# Changing a minibinder's interface with a DUF721 protein

The target was a DUF721 domain-containing protein from Actinomycetota, possibly represented here by a single domain.

Target sequence: MTPWQPDPPPDPGPRRLDESLDRLARGIGGPSATALGGVFTRWAEVVGEQVAAHATPLSLASGKLVVSVDHPTWATELRYLQSVVLGRLDEAVGQGVVRSLEVRVRPR

Starting design: DKKLKALLQKILKELEEYFKNGNDDSISYFIDALEDLLDLDAFENNPKFKKIILSIITYLIKLYYTPDPDKRKEIREDAIEQIDLFIRELQ

The two are predicted to dock like this:
Amino acid sequence: MTPWQPDPPPDPGPRRLDESLDRLARGIGGPSATALGGVFTRWAEVVGEQVAAHATPLSLASGKLVVSVDHPTWATELRYLQSVVLGRLDEAVGQGVVRSLEVRVRPR
Amino acid sequence: DKKLKALLQKILKELEEYFKNGNDDSISYFIDALEDLLDLDAFENNPKFKKIILSIITYLIKLYYTPDPDKRKEIREDAIEQIDLFIRELQ
């Protein structure tokens, strides 16, 4: 049924798993795992609870944060607020980590 | 390259089942598989496949840093939906 075999459970000192995630993300041009994790865990803090209910960050690569929204009006709102959101992201996860937003209405 | 595409589709289908069944103990296995995939020279010349893999990594990182069971369920559901789209895009 499954092609993978169970590995022994990783001995998950958080540092070791974080190092693997960080290496993988950086290997494809992404940010550090900590910065990327911060974008997602602090998203509602950055954009506010109302926007966060309708907008979900999908990925971050080469400074471009891709955000999915559930309706075109939220896309318009996020695009209008882009500079404010980018400023708050600079404070939340580091200067220059997110340099632009790409907003997509939820694909089918 | 047909081989790279087929390998990515296989990994995506296995990841889809992983997200559906919710067993976090397997995440290091998928990290290792993704690292091996990214070492292939053909992958450097295919930015579309790179973006797919980065999106998958993003969902794994979201899940790793999110302890709330309700939010974890939401992340898994989003990941499944996105992986399904990626698989269709690769066909």

The starting design, a helical minibinder of 91 residues, met the target mainly through its second and third helices. From helix 2, Ile27, Ile31, Leu34 and Leu38 lay along a hydrophobic helical surface formed by target Leu17, Leu21, Leu24 and Ile28, while Glu35 paired with target Arg23. Helix 3 reached both this surface and a region around target Phe40 and the strand running from Pro57 to Ala61. On helix 4, Glu81 formed a salt bridge with target Arg106.

The structures and the effects on binding described here all came from computation, not experiment. Each mutant was made from, and compared with, the best design up to that point, called the working design. All changes were in the binder.

## 1. Positions 14 and 62

With p.Glu14Lys/p.Lys62Leu, predicted binding was reduced. Glu14, on helix 1, had made no lasting contact with the target. Lys62, on helix 3, had rested against target Phe40 and hydrogen-bonded to the backbone of target Pro57, a bond that a leucine side chain cannot make. That loss may have mattered, but the mutant could not be placed reliably on the target, and the charge reversal at position 14 could also have contributed.

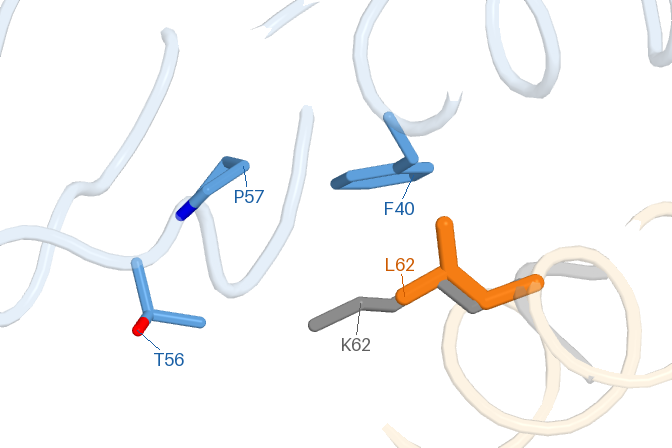
The p.Lys62Leu change is overlaid on the earlier design's pose near target Phe40, Thr56 and Pro57, with the old side chain gray, the new one orange and target residues blue. These views use one predicted model apiece and draw its polar contacts as dashes; the discussion ignores those that don't recur across predictions.

## 2. Positions 57 and 65

The mutant p.Ile57Arg/p.Tyr65Leu ranked lower. On helix 3, Ile57 had lain against target Leu24 and Ala25, and Tyr65 against target Gly37 and Thr41. A long, charged arginine would plausibly fit poorly on the nonpolar patch beneath position 57, although the binding arrangement was too uncertain to separate its effect from the loss of the tyrosine.

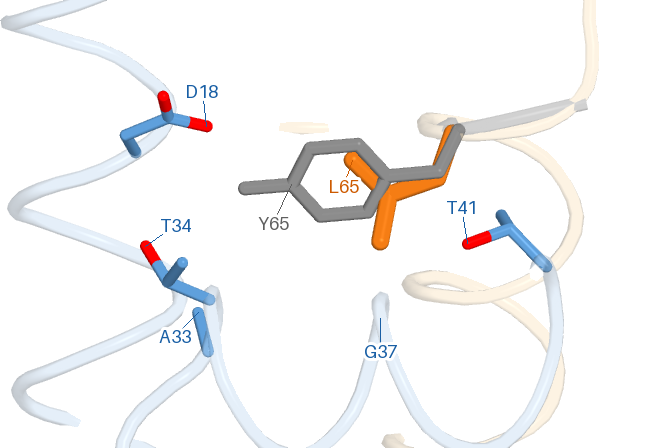
The p.Tyr65Leu change is overlaid on the earlier design's pose beside target Asp18, Ala33, Thr34, Gly37 and Thr41.

## 3. Positions 30 and 54

Introducing p.Phe30Gln/p.Leu54Ser gave a design expected to be a weaker binder. Leu54, on helix 3, had touched target Ile28 and Ala61, whereas Phe30, on helix 2, had no consistent target contact. Replacing two hydrophobic residues with polar ones might have disturbed the interface or the binder's own packing. No dependable model of the complex emerged to decide between them.

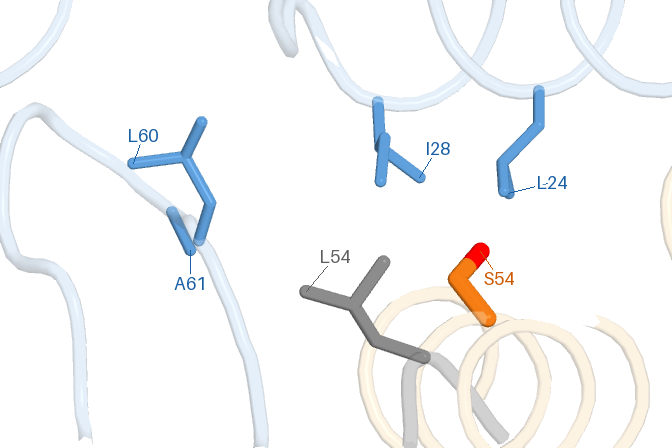
The p.Leu54Ser change is shown with target Leu24, Ile28, Leu60 and Ala61.

## 4. Positions 51 and 59

The pair p.Lys51Glu/p.Tyr59Met improved predicted binding. Lys51 had made no stable target contact, but Glu51 formed a salt bridge with target Arg104. Further along helix 3, Tyr59 had only grazed target Leu58, and Met59 had no regular partner. Binder Lys50 also came to rest on target Ile28. Placing a negative charge near an arginine was a plausible source of the gain, though neither change was tested alone. Both entered the working design.

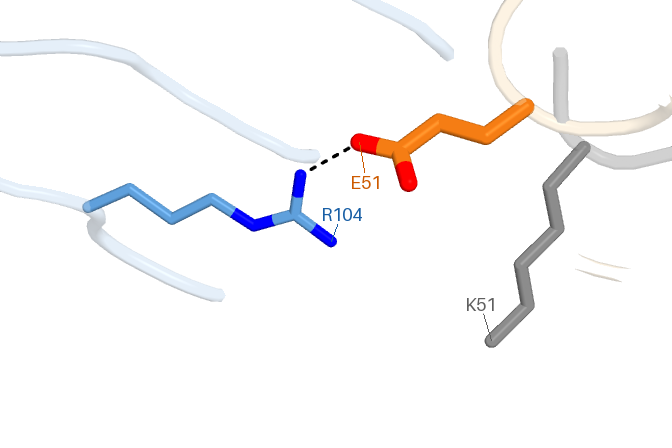
The p.Lys51Glu change is shown with target Arg104.

## 5. Positions 31 and 65

Predicted binding fell sharply with p.Ile31Phe/p.Tyr65Thr. In the working design, Ile31 on helix 2 sat against target Ser20, Leu21 and Leu24, while Tyr65 hydrogen-bonded to target Asp18 and Thr34. A bulky ring at position 31 may have crowded the target helix, and threonine would have lacked the tyrosine's reach. Without a trustworthy placement of the mutant, both explanations remained conjecture.

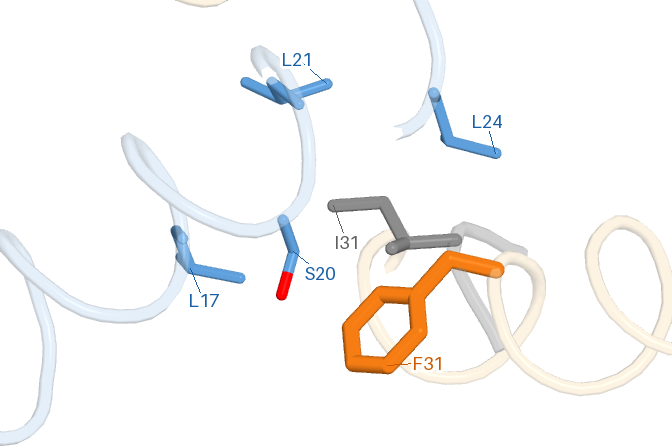
The p.Ile31Phe change is overlaid on the earlier design's pose among target Leu17, Ser20, Leu21 and Leu24.

## 6. Positions 60 and 65

The mutant p.Leu60Phe/p.Tyr65Phe ranked about level with the working design. Binder Phe60 touched target Leu21, as the leucine had. Phe65, lacking a hydroxyl, gave up the hydrogen bonds to target Asp18 and Thr34 and lay against target Gly37 and Thr41. Those bonds therefore appeared dispensable, at least in this combination. Neither change was kept.

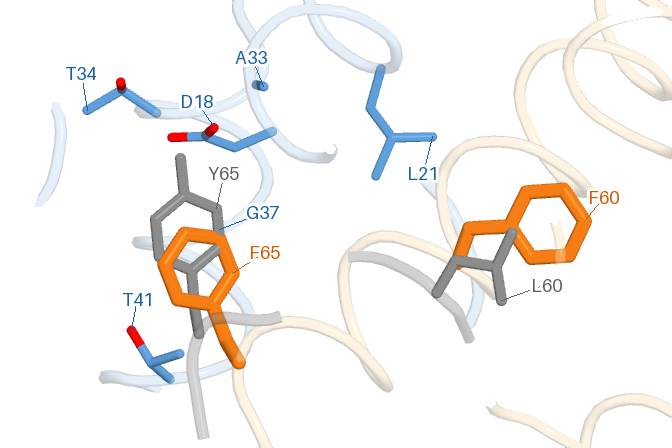
The p.Leu60Phe/p.Tyr65Phe changes are shown with target Asp18, Leu21, Ala33, Thr34, Gly37 and Thr41.

## 7. Positions 31 and 58

With p.Ile31Val/p.Thr58Ser, the design was expected to be a much stronger binder. Each change removed one methyl group. Val31 touched target Leu17 and Leu21, where the isoleucine had touched Ser20, Leu21 and Leu24. On helix 3, Thr58 had met target Phe40 and Leu58; Ser58 nestled among target Leu36, Phe40, Ser59 and Leu60 and hydrogen-bonded to the backbone of that Leu60. Binder Asp78 also gained a salt bridge with target Arg106.

The smaller side chains may have let the binder seat more closely, although their separate shares were unknown. This mutant became the working design.

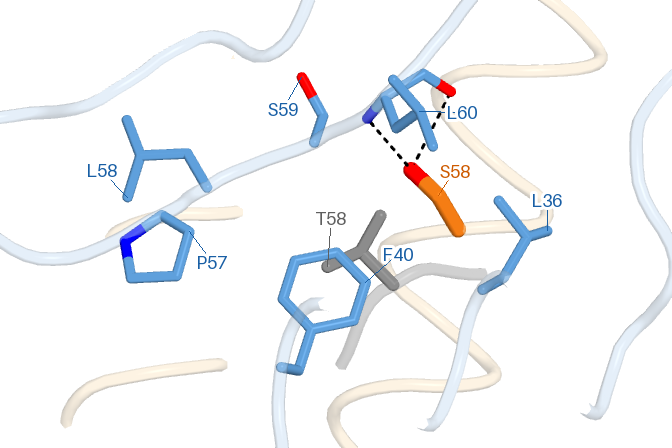
The p.Thr58Ser change is shown with target Leu36, Phe40, Pro57, Leu58, Ser59 and Leu60.

## 8. Position 58

The single change p.Ser58Lys ranked far lower. Serine had occupied the space between target Phe40 and the strand, bonding to the backbone of target Leu60. The lysine mutant had no convincing bound arrangement. Together with the threonine and serine versions, this suggested a tight site with room for a small hydroxyl-bearing residue but not a long, charged one.

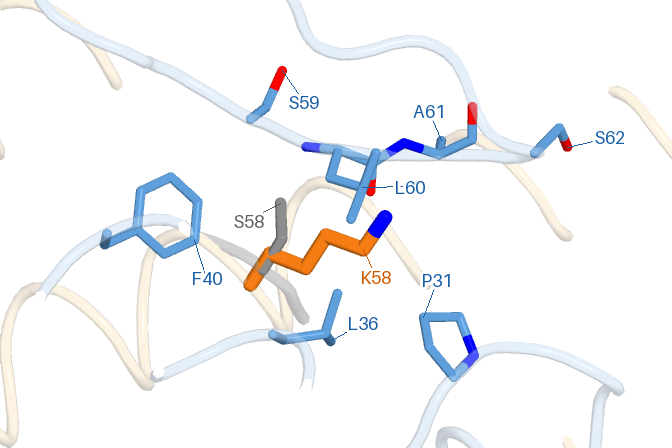
The p.Ser58Lys change is overlaid on the earlier design's pose among target Pro31, Leu36, Phe40, Ser59, Leu60, Ala61 and Ser62.

## 9. Positions 62 and 65

Predicted binding was essentially unchanged by p.Lys62Phe/p.Tyr65Ser. Phe62 gave up the lysine's bond to the backbone of target Pro57 but spread across target Val39, Phe40, Pro57, Leu58, Ser59 and Leu65. Ser65 touched target Phe40 in place of the tyrosine's partners, Asp18 and Gly37. The binder shifted on the target, and its Ser58 lost contact with target Phe40. Gains and losses apparently balanced, and the pair was set aside.

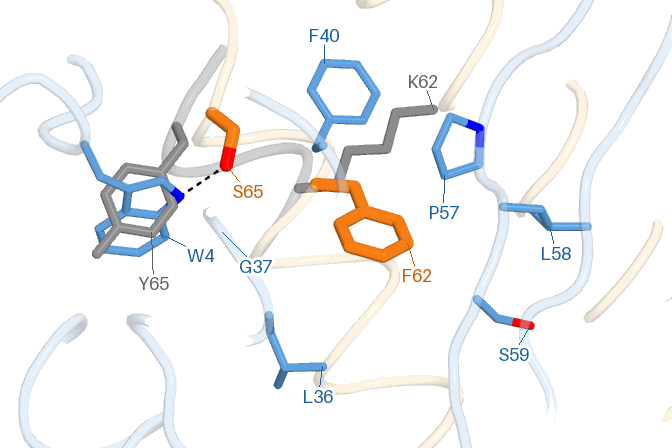
The p.Lys62Phe/p.Tyr65Ser changes are shown with target Trp4, Leu36, Gly37, Phe40, Pro57, Leu58 and Ser59.

## 10. Position 62

On its own, p.Lys62Phe reduced predicted binding. The ring again covered a broad patch, including target Leu36, Val39 and Phe40 and the nearby strand. However, the bond to the backbone of target Pro57 disappeared, and binder Ser58 again parted from target Phe40. The extra packing seemed insufficient to repay these losses when the rest of the sequence stayed the same.

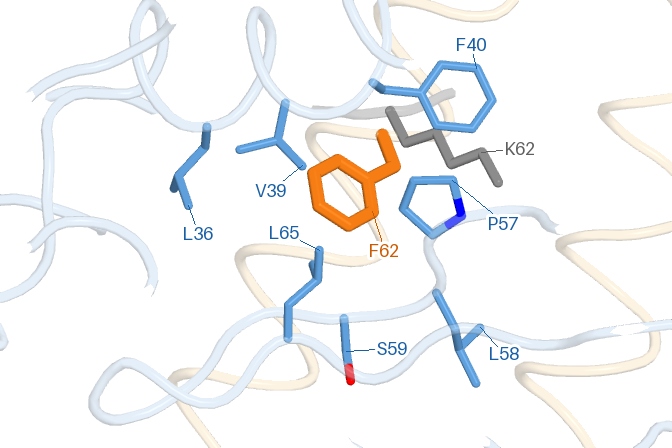
The p.Lys62Phe change is shown with target Leu36, Val39, Phe40, Pro57, Leu58, Ser59 and Leu65.

## 11. Positions 54 and 62

The combination p.Leu54Ala/p.Lys62Phe ranked much the same as the working design. Ala54 retained the leucine's contacts with target Ile28 and Ala61, though not Gly30, while Phe62 made a similar exchange of hydrogen bonding for packing. Comparison with mutant 10 suggested that alanine offset the cost of the ring, perhaps by giving helix 3 room to adjust. Neither change was carried forward.

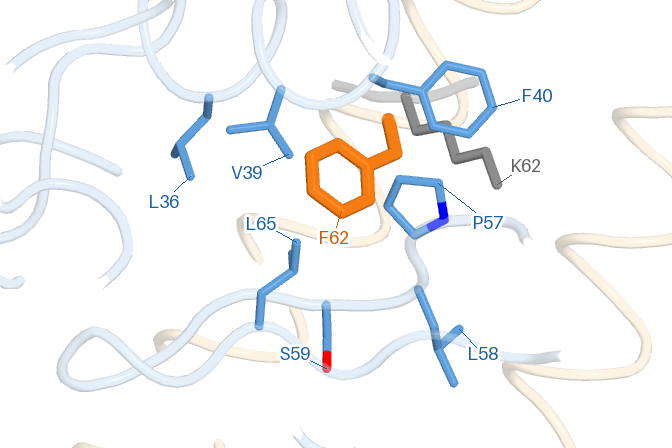
The p.Lys62Phe change of mutant 11 is shown among target Leu36, Val39, Phe40, Pro57, Leu58, Ser59 and Leu65.

## 12. Positions 35 and 57

The mutant p.Glu35Thr/p.Ile57Thr ranked higher. On helix 2, Thr35 surrendered the glutamate's salt bridge with target Arg23 and only brushed target Leu24. Thr57, branched like isoleucine but smaller, stayed against target Leu24 and Ala25. Binder Val31 gained contact with target Leu24, and binder Tyr64 met target Leu21 while losing its bond to the backbone of target Pro14. Closer seating on the target helix was possible, but the contacts did not clearly explain the gain. Both changes joined the working design.

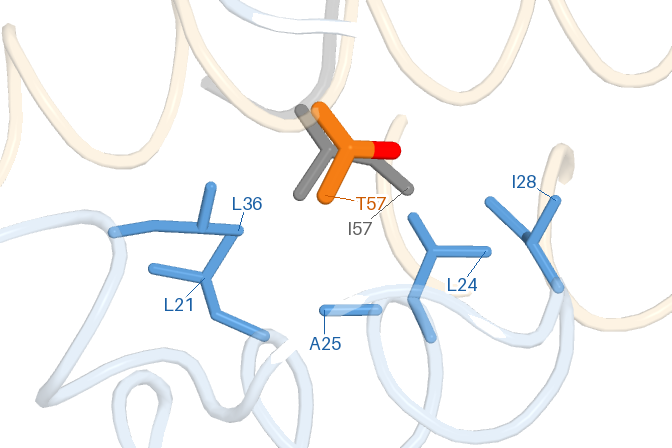
The p.Ile57Thr change is shown with target Leu21, Leu24, Ala25, Ile28 and Leu36.

## 13. Position 62

In this background, p.Lys62Phe was expected to give a weaker binder. As before, the ring packed widely around target Phe40 at the expense of the bond to target Pro57 and the contact between binder Ser58 and target Phe40. Binder Gln82 also lost a hydrogen bond to target Arg104. The repeat showed that touching more of the target need not improve a design.

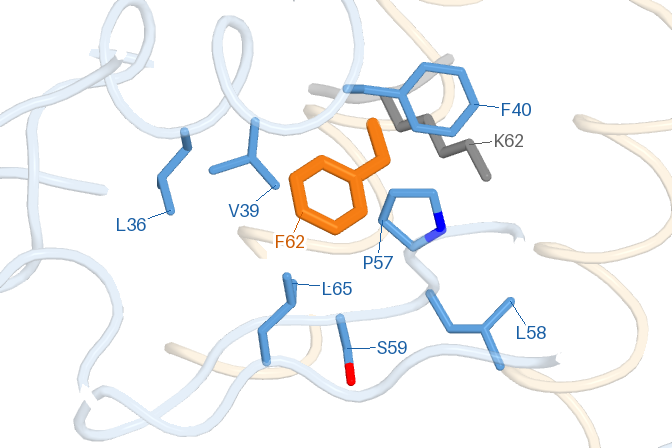
The p.Lys62Phe change of mutant 13 is shown beside target Leu36, Val39, Phe40, Pro57, Leu58, Ser59 and Leu65.

## 14. Position 62

With p.Lys62Arg, predicted binding hardly moved. Arginine preserved both roles of lysine, lying against target Phe40 and bonding to the backbone of target Pro57, although binder Gln82 lost its bond to target Arg104. A long side chain ending in a hydrogen-bond donor thus seemed to suit the site. Lysine was retained.

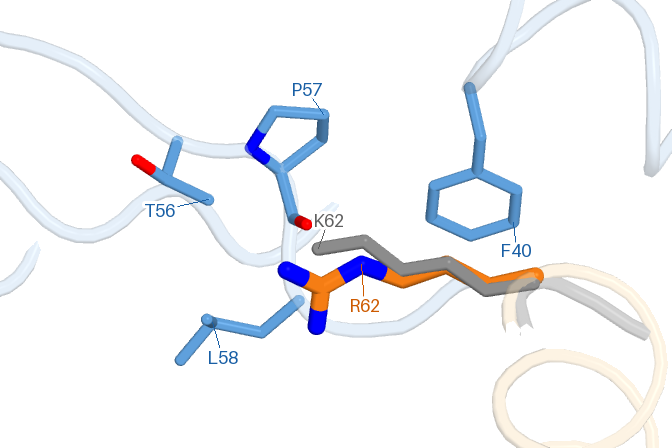
The p.Lys62Arg change is shown with target Phe40, Thr56, Pro57 and Leu58.

## 15. Positions 38 and 51

The pair p.Leu38Val/p.Glu51Lys left the ranking about where it was. The shorter Val38, on helix 2, kept target Gly27 and Ile28 but no longer reached Leu24. By this stage Glu51 merely skimmed target Ala61 and Ser62, with no salt bridge to Arg104, which may explain why restoring lysine was tolerated. The working design stayed as it was.

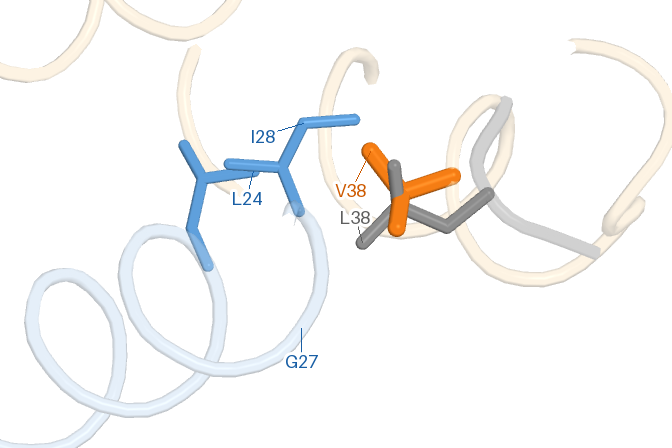
The p.Leu38Val change is shown with target Leu24, Gly27 and Ile28.

## 16. Positions 78 and 81

On helix 4, p.Asp78Glu/p.Glu81Leu had no appreciable effect on predicted binding. Glu78, like the aspartate, touched target Leu58 and paired with target Arg106. Leu81 lost the second salt bridge and scarcely reached that arginine. One acidic partner appeared to be enough, and the changes were not adopted.

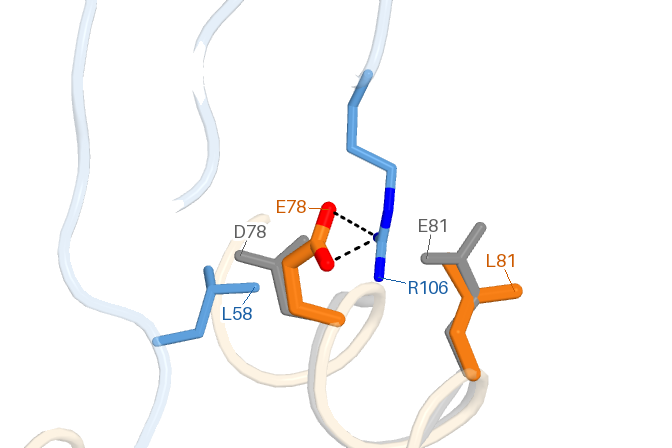
The p.Asp78Glu/p.Glu81Leu changes are shown with target Leu58 and Arg106.

## 17. Position 54

The change p.Leu54Gln improved predicted binding. Glutamine kept the leucine's packing against target Ile28 and Ala61 and added hydrogen bonds to the backbones of target Ile28 and Ser62. Binder Glu51 also settled against target Ser62. The amide's ability to bridge two stretches of target backbone probably accounted for the gain; the serine of mutant 3, though polar, would have lacked that reach. The change was kept.

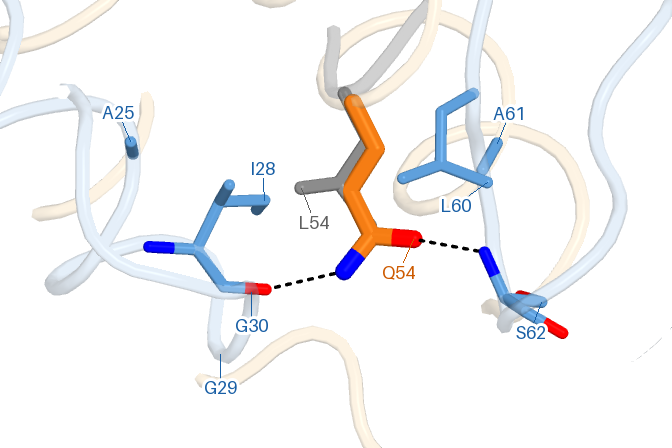
The p.Leu54Gln change is shown with target Ala25, Ile28, Gly29, Gly30, Leu60, Ala61 and Ser62.

## What the target favored

Mutant 17 was the best design overall. It carried p.Ile31Val/p.Glu35Thr/p.Lys51Glu/p.Leu54Gln/p.Ile57Thr/p.Thr58Ser/p.Tyr59Met, ranked far above the start, and had a confidently modelled interface.

Final design: DKKLKALLQKILKELEEYFKNGNDDSISYFVDALTDLLDLDAFENNPKFKEIIQSITSMLIKLYYTPDPDKRKEIREDAIEQIDLFIRELQ

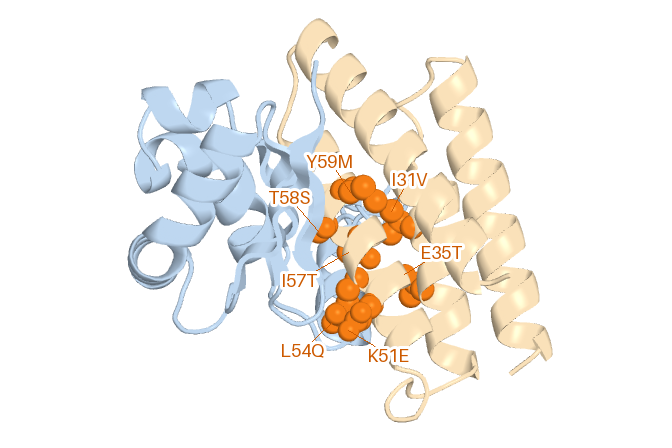
The final complex is shown with the target pale blue, the binder pale orange and the side chains that differ from the start as orange spheres.

The predictions favored a close fit along target Leu17, Leu21, Leu24 and Ile28, supplied by aliphatic residues at binder positions 27, 31, 34, 38 and 61 and by binder Tyr64. Compact side chains, valine at 31 and threonine at 57, featured in improved designs, though each arrived with a second change.

They also favored hydrogen bonds from helix 3 to the target's backbone: glutamine at 54 to target Ile28 and Ser62, serine at 58 to target Leu60, and lysine or arginine at 62 to target Pro57. An acidic residue on helix 4 suited target Arg106. Binder positions 51 and 65 appeared more permissive, and the salt bridge to target Arg23 could be given up.

The clearest things to avoid, on these predictions, were a long, charged residue at 58 and phenylalanine as a lone change at 62. Phenylalanine at 31 and arginine at 57 were also suspect, although each was seen only in a double mutant.